# Side-chain edits in a nanobody against a plant SUMO

The target is a small ubiquitin-related modifier (SUMO) from Brassicaceae, a protein that cells attach to other proteins to regulate them. The site is made mostly of loops around a short helix, and it mixes hydrophobic side chains with charged ones.

Target sequence: MVSSSTTISASTASKSRSLTPQRKITLKVKTQQDGREDVYKIGYNAHMKKLMDACCTKRNFEKDTVRFIFGRKELKPRQTPAQLMMEEGDIIDLVTEQGGG

The starting nanobody, 121 residues long: EVQLVESGGGVVQPGGSLRLSCAASGFTFSDYVLSWVRQAPGKGPEWVSYINSFGFRPRYADSVKGRFTISRDNSKNTLYLQMNSLRPEDTALYYCAKPNYNGDPLYFDLSSQGTLVTVSS

Predicted structure:
């Protein structure tokens, strides 16, 4: 037997089951300084930049003065809820040098 | 080129433990949800576990919940599966998998060889 040939042929098996297209997900952004929570809906596969931009516009924050934290790590703009396996009502912490807004 | 290389399989008695490793290269490891998938003889692939890109929020198939633990070390580009209280039903070829579709851990390409786990008395 050729040792390399003992693996299962899995080329198309990856399609046997996939998640249905993900719906929008509701996330909360909590400003650590004042405890304010704002709610955002974002596509499960959309970039977090969409939420970050919406939040900064709503709160009148400059983007380079805030950090968005999920699971003790800073979110990056190109990450998606899917990559982080976010769930309905998950809380993102916003840390800012600026006072409320 | 994307490469995933599994190791740590072997033969173990029921109730025993094994730790699988998956060494990855050719992609930005820390961007992806990663999963363990297994395929028992004569059956289709079954998702075992997956974990988010930051290395938390693990999920498990009901058949392994409480017995298996997934983890990852993004600094080493390595995914792990700690398997405790192994049963004969866990006998399978085990693969790690990277999703091909918007981070969906259930859609992947099983082009690697996998590592065989055999649980028998």
């Amino acid at each position: 037997m050729v040792s390399s040939s003992t693996t299962i042929s899995a080329s198309t098996a990856s399609k046997s089951r996939s998640l249905t297209p993900q719906r929008k997900i509701t996330l909360k952004v909590k400003t650590q300084q004042d405890g304010r929570e704002d709610v955002y809906k974002i596509g499960y596969n959309a970039h977090m930049k969409k939420l970050m931009d919406a939040c900064c516009t709503k709160r009148n924050f400059e983007k380079d003065t805030v950090r968005f934290i999920f699971g003790r790590k800073e979110l990056k703009p190109r990450q998606t809820p899917a990559q982080l396996m976010m769930e309905e009502g998950d809380i993102i912490d916003l840390v800012t040098e600026q006072g409320g807004g | 080129e994307v490469q995933l290389v599994e190791s740590g399989g072997g033969v173990v008695q029921p109730g025993g433990s094994l730790r699988l490793s998956c060494a990855a290269s050719g992609f930005t490891f820390s961007d992806y949800v990663l999963s363990w998938v297994r395929q028992a003889p004569g059956k289709g692939p079954e998702w075992v576990s997956y974990i988010n890109s930051f290395g938390f929020r693990p999920r498990y198939a009901d058949s392994v919940k409480g017995r298996f633990t997934i983890s990852r070390d993004n600094s080493k580009n390595t995914l792990y599966l700690q398997m405790n209280s192994l049963r004969p039903e866990d006998t399978a070829l085990y693969y790690c998998a990277k999703p091909n579709y918007n981070g969906d851990p259930l859609y992947f390409d099983l082009s690697s060889q996998g590592t065989l786990v055999t649980v028998s008395s």

Every structure and binding outcome here comes from computation, and none has been measured. Residues are numbered sequentially along each chain, without an antibody numbering scheme. Each candidate is made by editing the parent sequence, meaning the best nanobody so far, and its edits are carried forward only if it improves on that parent.

1. What effect does p.Ser53Ile have on affinity for the target? Predicted affinity increases greatly. The binder's Ser53 hydrogen bonds to the backbone of target Gln83 through both its side chain and its own backbone. Isoleucine keeps the backbone bond and rests against target Gln79, Gln83 and Leu84. The pose shifts, costing binder Phe54 a backbone hydrogen bond to target Lys73 and binder Tyr107 its contact with target Lys15, but the added nonpolar packing appears to outweigh this. This candidate becomes the parent sequence.

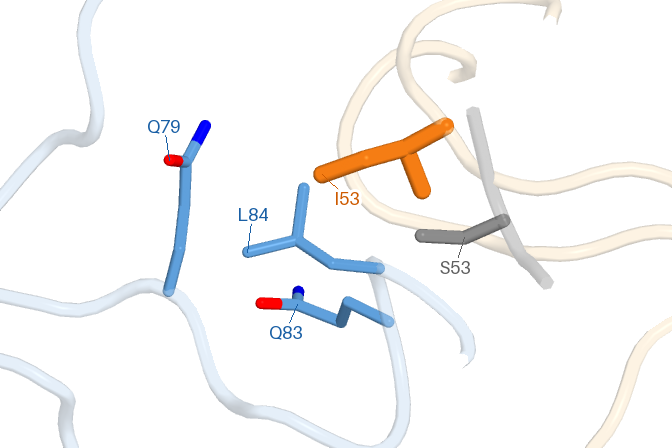
The p.Ser53Ile edit, with the old side chain in gray, the new one in orange and target Gln79, Gln83 and Leu84 in blue. Throughout, dashed lines are the polar contacts of just the one model drawn; some don't hold up in repeat predictions, and the text doesn't count them.

2. Is p.Tyr50Phe + p.Phe54Val tolerated without loss of affinity? No, the model predicts a loss. Binder position 50 still touches target Met85. At position 54, valine retains target Lys73 and Leu84 but no longer reaches Leu75 or Gln79. Its shorter reach is a plausible cause, although this pair cannot separate the two edits.

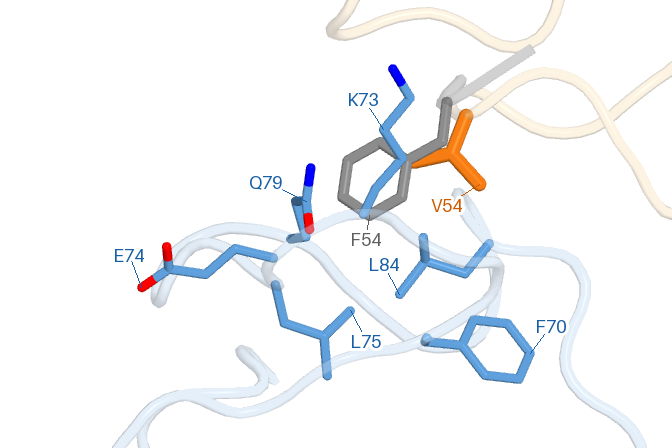
The p.Phe54Val edit beside target Lys73, Leu75, Gln79 and Leu84.

3. How does p.Ile53Ala affect the thermodynamic favourability of binding? It goes down in the prediction. Alanine preserves the backbone bond and packing with target Gln83 but gives up Gln79 and Leu84, and binder Arg59 slips off target Met85. This suggests that the bulk of isoleucine matters.

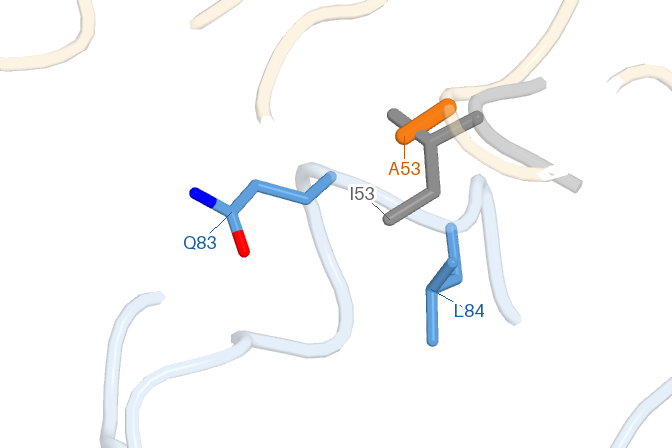
The p.Ile53Ala edit near target Gln83 and Leu84, with the old binder laid onto the new pose.

4. What does p.Tyr50Glu + p.Ile53Asn do to affinity? Computed affinity falls sharply. Binder Glu50 stays against target Met85 and forms a salt bridge with target Arg17. However, Asn53 loses target Gln79 and Leu84, and binder Phe54 leaves target Leu75. Polar groups probably suit this hydrophobic patch poorly, though either edit could be responsible.

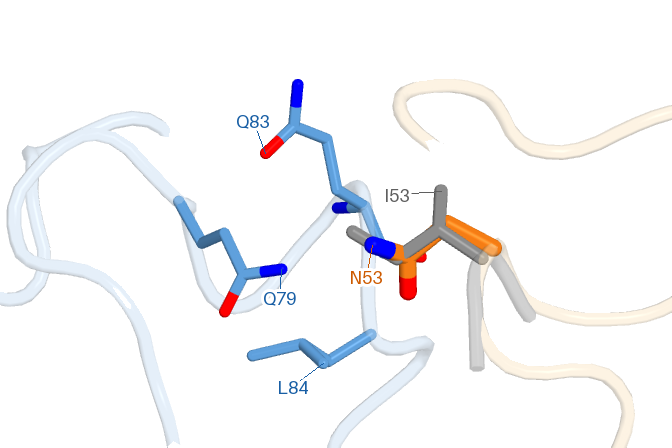
The p.Ile53Asn edit with target Gln79, Gln83 and Leu84.

5. Can the binder take p.Asp31Asn without losing affinity? No, it is predicted to lose a great deal. Both residues hydrogen bond to target Gln83 through their backbone, and the shifted pose adds contact between binder Gln113 and target Ser5. The edit removes a negative charge, but the contacts do not explain the result.

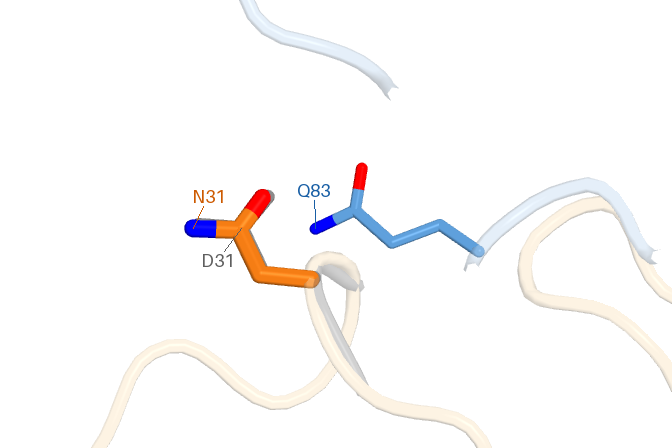
The p.Asp31Asn edit near target Gln83, with the old binder placed on the new pose.

6. How does the favourability of binding respond to p.Tyr50Phe + p.Arg59Met? It declines in the model. Both binder positions still touch target Met85, and binder Asn102 gains contact with target Gln83. Methionine, however, cannot replace the salt bridge from Arg59 to target Glu87. That lost charge pair is a likely cost, though it is not tested alone.

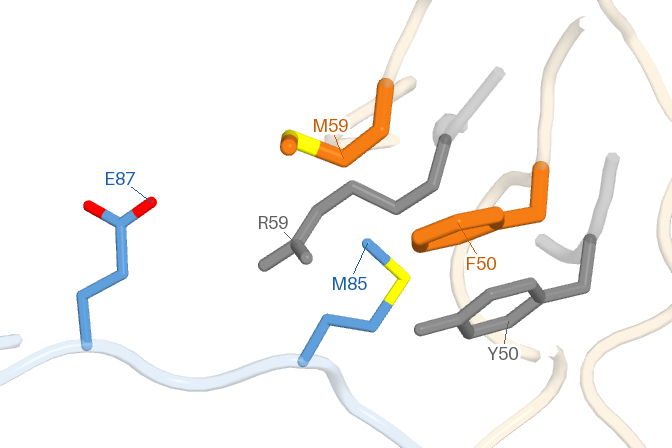
The p.Tyr50Phe + p.Arg59Met edits with target Met85 and Glu87.

7. What is the effect of p.Arg57Gly + p.Phe108Tyr on affinity? A large decrease is predicted. Binder Arg57 hydrogen bonds to the backbone of target Met85, lies against Met85 and Glu87, and forms a salt bridge with Asp90. Glycine only grazes Met85. Binder position 108 trades a faint contact with target Thr6 for packing against Ile8. Of the two changes, losing the arginine looks the more damaging.

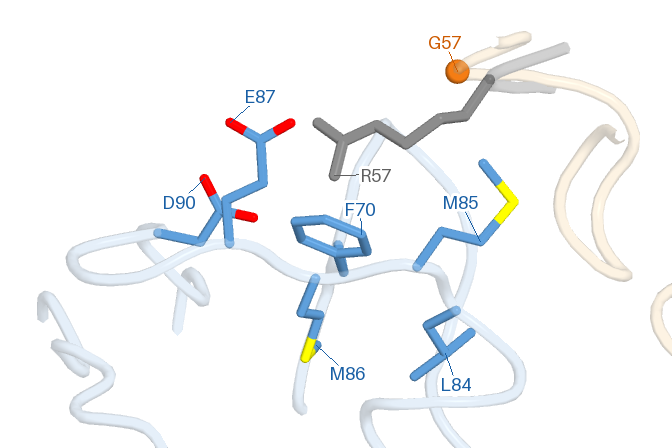
The p.Arg57Gly edit among target Met85, Glu87 and Asp90.

8. Is affinity preserved with p.Asn102Pro? Yes, and predicted affinity even improves. Binder Asn102 has no consistent partner on the target, whereas proline settles against target Gln83 in a shifted pose. Proline also restricts the backbone, so it may help hold this binder loop in a useful shape. The edit joins p.Ser53Ile in the parent sequence.

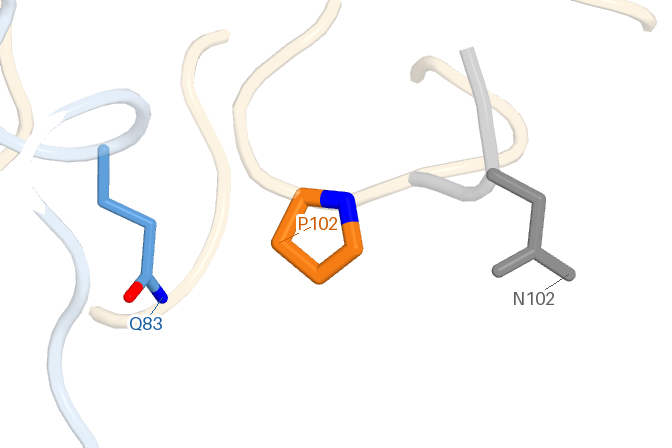
The p.Asn102Pro edit beside target Gln83, with the old binder overlaid on the new pose.

9. How is the favourability of binding affected by p.Asn52Val + p.Asp104Lys? It drops steeply in the prediction, which yields no reliable arrangement of the complex. In the parent, binder Asn52 hydrogen bonds to the backbone of target Leu84 and touches Leu84 and Met85, while binder Asp104 just brushes target Arg17. Valine's side chain cannot make that bond, and lysine reverses a charge near an arginine, so either could contribute.

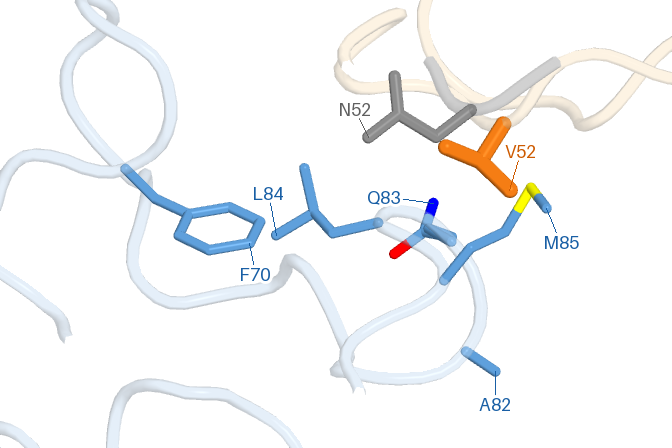
The p.Asn52Val edit near target Gln83, Leu84 and Met85, with the variant laid onto the parent's pose.

10. What happens to affinity with p.Pro58Thr + p.Tyr107Asp? Modelled affinity increases. Binder position 58 gains only a glancing contact with target Met85, and position 107 loses its faint ones with target Thr6 and Arg17. The benefit may come from the shifted pose: binder Val33 meets target Met85, binder Phe56 meets target Lys73, and binder Arg57 adds a salt bridge to target Glu87. Meanwhile, binder Phe54 and Pro102 leave target Leu75 and Gln83, respectively. Both edits enter the parent sequence, their separate contributions unknown.

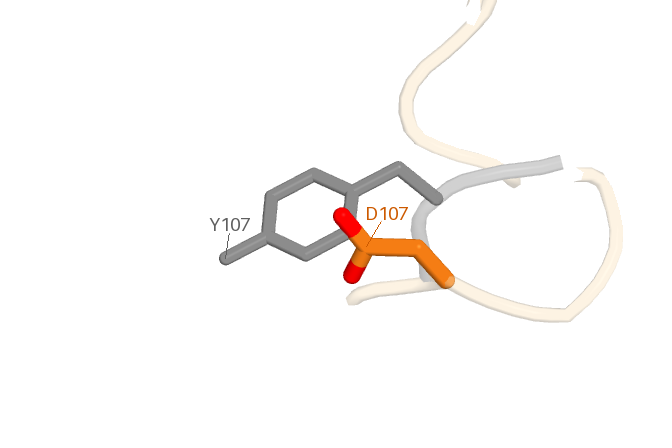
The p.Tyr107Asp edit, with the old binder laid onto the new pose and no target residue close enough to draw.

11. Is p.Tyr50Phe tolerated by itself? Yes, with predicted affinity about unchanged. Either ring rests on target Met85, so the hydroxyl seems dispensable, as does the hydrogen bond from binder Tyr101 to target Tyr44, which disappears here. This points toward the partner edits in candidates 2 and 6, although those had an earlier parent. The parent sequence keeps Tyr50.

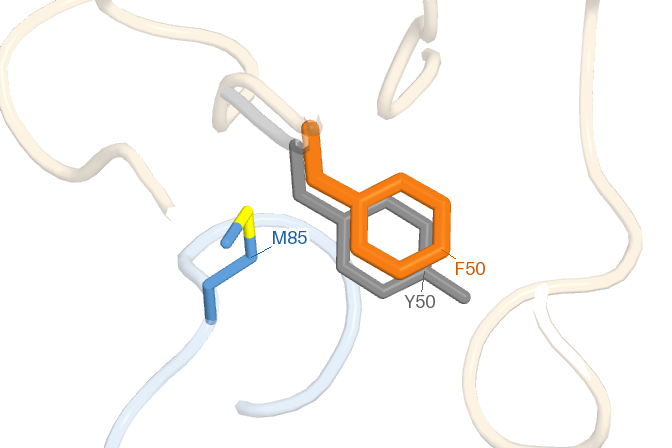
The p.Tyr50Phe edit next to target Met85.

12. How does p.Phe54Trp + p.Pro105Gly change the favourability of binding? It is computed to fall a long way. Tryptophan keeps target Lys73 and Leu84, adds Glu74 and Leu75, and loses Gln79. Glycine gives up the proline's contact with target Ile8. Binder Phe56 also leaves target Lys73, and binder Tyr101 loses its bond to target Tyr44 and its packing with Ala82. An oversized ring, a looser loop or both may unsettle the interface.

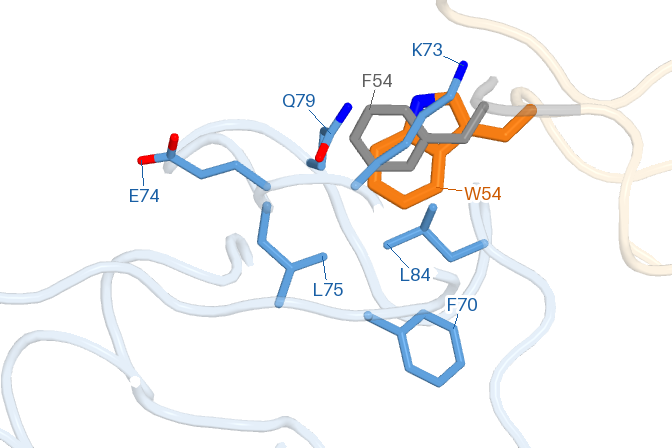
The p.Phe54Trp edit with target Lys73, Glu74, Leu75, Gln79 and Leu84.

13. What effect does p.Tyr101Gly have on affinity? Expected affinity decreases greatly. Binder Tyr101 lies against target Tyr44, Ala82 and Met85, besides hydrogen bonding to Tyr44. Glycine makes no lasting contact, and binder Pro102 moving onto target Ala82 does not compensate. Since candidate 11 loses the hydrogen bond at no evident cost, the missing ring or glycine's flexibility is the likelier cause.

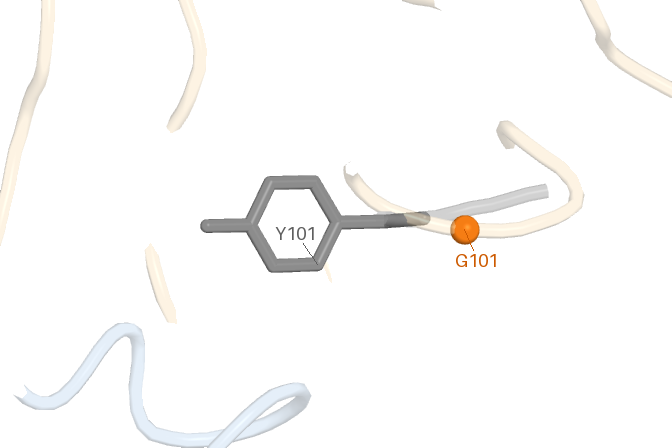
The p.Tyr101Gly edit, with the old binder placed on the new pose and no target residue within drawing range.

14. Does the binder accept p.Asp104Phe without loss of affinity? No, predicted affinity is lower. Binder Asp104 has no stable target contact in this parent, while phenylalanine finds target Ser16. As the pose moves, binder Pro102 reaches target Ala82, but binder Tyr101 loses its bond to target Tyr44 and its packing with Ala82 and Met85. The new contacts seem to come at the expense of more valuable ones.

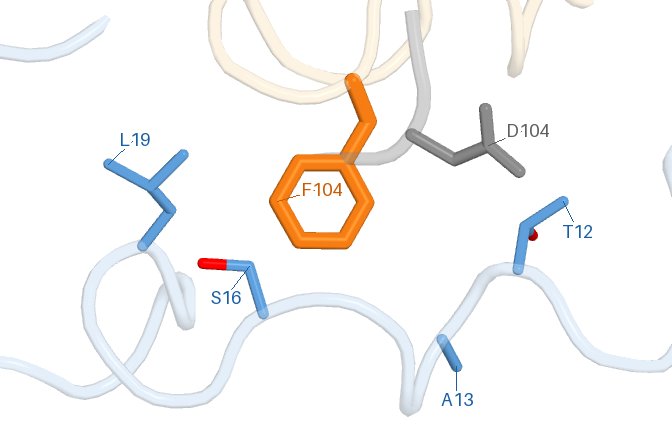
The p.Asp104Phe edit near target Thr12, Ala13, Ser16 and Leu19, with the old binder overlaid on the new pose.

15. How favourable is binding after p.Phe56Arg + p.Asp104Asn? Much less so, according to the model. Binder Phe56 covers target Phe70, Gly71 and Lys73. Arginine keeps only Gly71, hydrogen bonding to its backbone, and brings a positive charge close to target Arg72. Binder position 104 stays unengaged, while Tyr101 loses the same contacts as in candidate 14. Lost packing and charge repulsion are plausible causes, though neither edit is isolated.

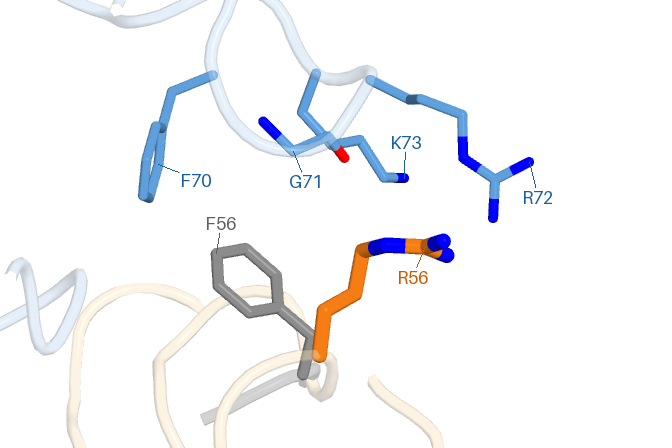
The p.Phe56Arg edit beside target Phe70, Gly71, Arg72 and Lys73.

16. What does p.Val33Leu do to affinity? Predicted affinity drops sharply. Binder Val33 touches target Gln83 and Met85, but the longer leucine retains only Met85. Binder Tyr101 shifts onto target Asn45, losing its bond to Tyr44 and its packing with Ala82 and Met85, while binder Pro102 meets Ala82. The extra carbon may crowd a closely fitted spot.

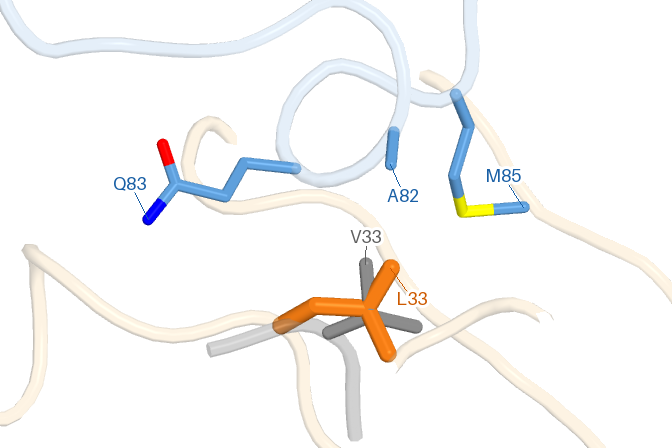
The p.Val33Leu edit with target Ala82, Gln83 and Met85.

17. Is p.Phe56Tyr tolerated without loss of affinity? No, affinity is lost in the prediction. Tyrosine still lies against target Phe70 and Gly71 but lets go of Lys73, while binder Phe54 gains target Phe70 and Leu75. The added hydroxyl may change how the ring sits or be costly to shield from water. The parent sequence keeps Phe56.

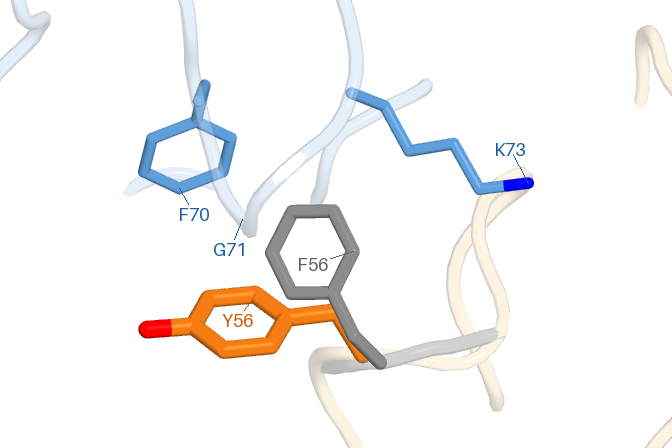
The p.Phe56Tyr edit near target Phe70, Gly71 and Lys73.

The best design overall is candidate 10, which carries p.Ser53Ile + p.Pro58Thr + p.Asn102Pro + p.Tyr107Asp. It is predicted to bind far better than the starting nanobody, and its interface is modelled with confidence.

Its sequence: EVQLVESGGGVVQPGGSLRLSCAASGFTFSDYVLSWVRQAPGKGPEWVSYINIFGFRTRYADSVKGRFTISRDNSKNTLYLQMNSLRPEDTALYYCAKPNYPGDPLDFDLSSQGTLVTVSS

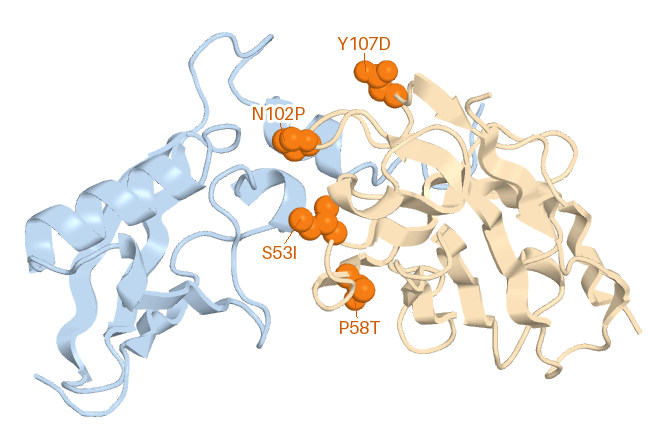
The whole final complex, with the target in pale blue, the binder in pale orange and the side chains that differ from the start as orange spheres.

So what does this target want from a binder? The predictions favour close hydrophobic packing around target Gln83, Leu84 and Met85, extending toward Phe70 and Lys73. On the binder, that means a compact valine at 33, isoleucine rather than a small or polar residue at 53, phenylalanines at 54 and 56, and tyrosine at 101. Position 50 accepts either tyrosine or phenylalanine.

Around that core, the predictions favour keeping binder Asn52 for its bond to the target backbone, and Arg57 and Arg59 for the acidic patch of target Glu87 and Asp90. The evidence for these residues, as for binder Phe54, comes only from paired edits. Binder Asp31, Pro102 and the combination of Thr58 with Asp107 are also preferred, for reasons less evident in their own contacts.

The changes to avoid, by these predictions, are stripping well-packed side chains down to glycine, enlarging binder position 33, and adding polarity or charge at 53 or 56. Extra contacts with the target's N-terminal stretch also appear to be a poor trade when the packing around target Met85 suffers.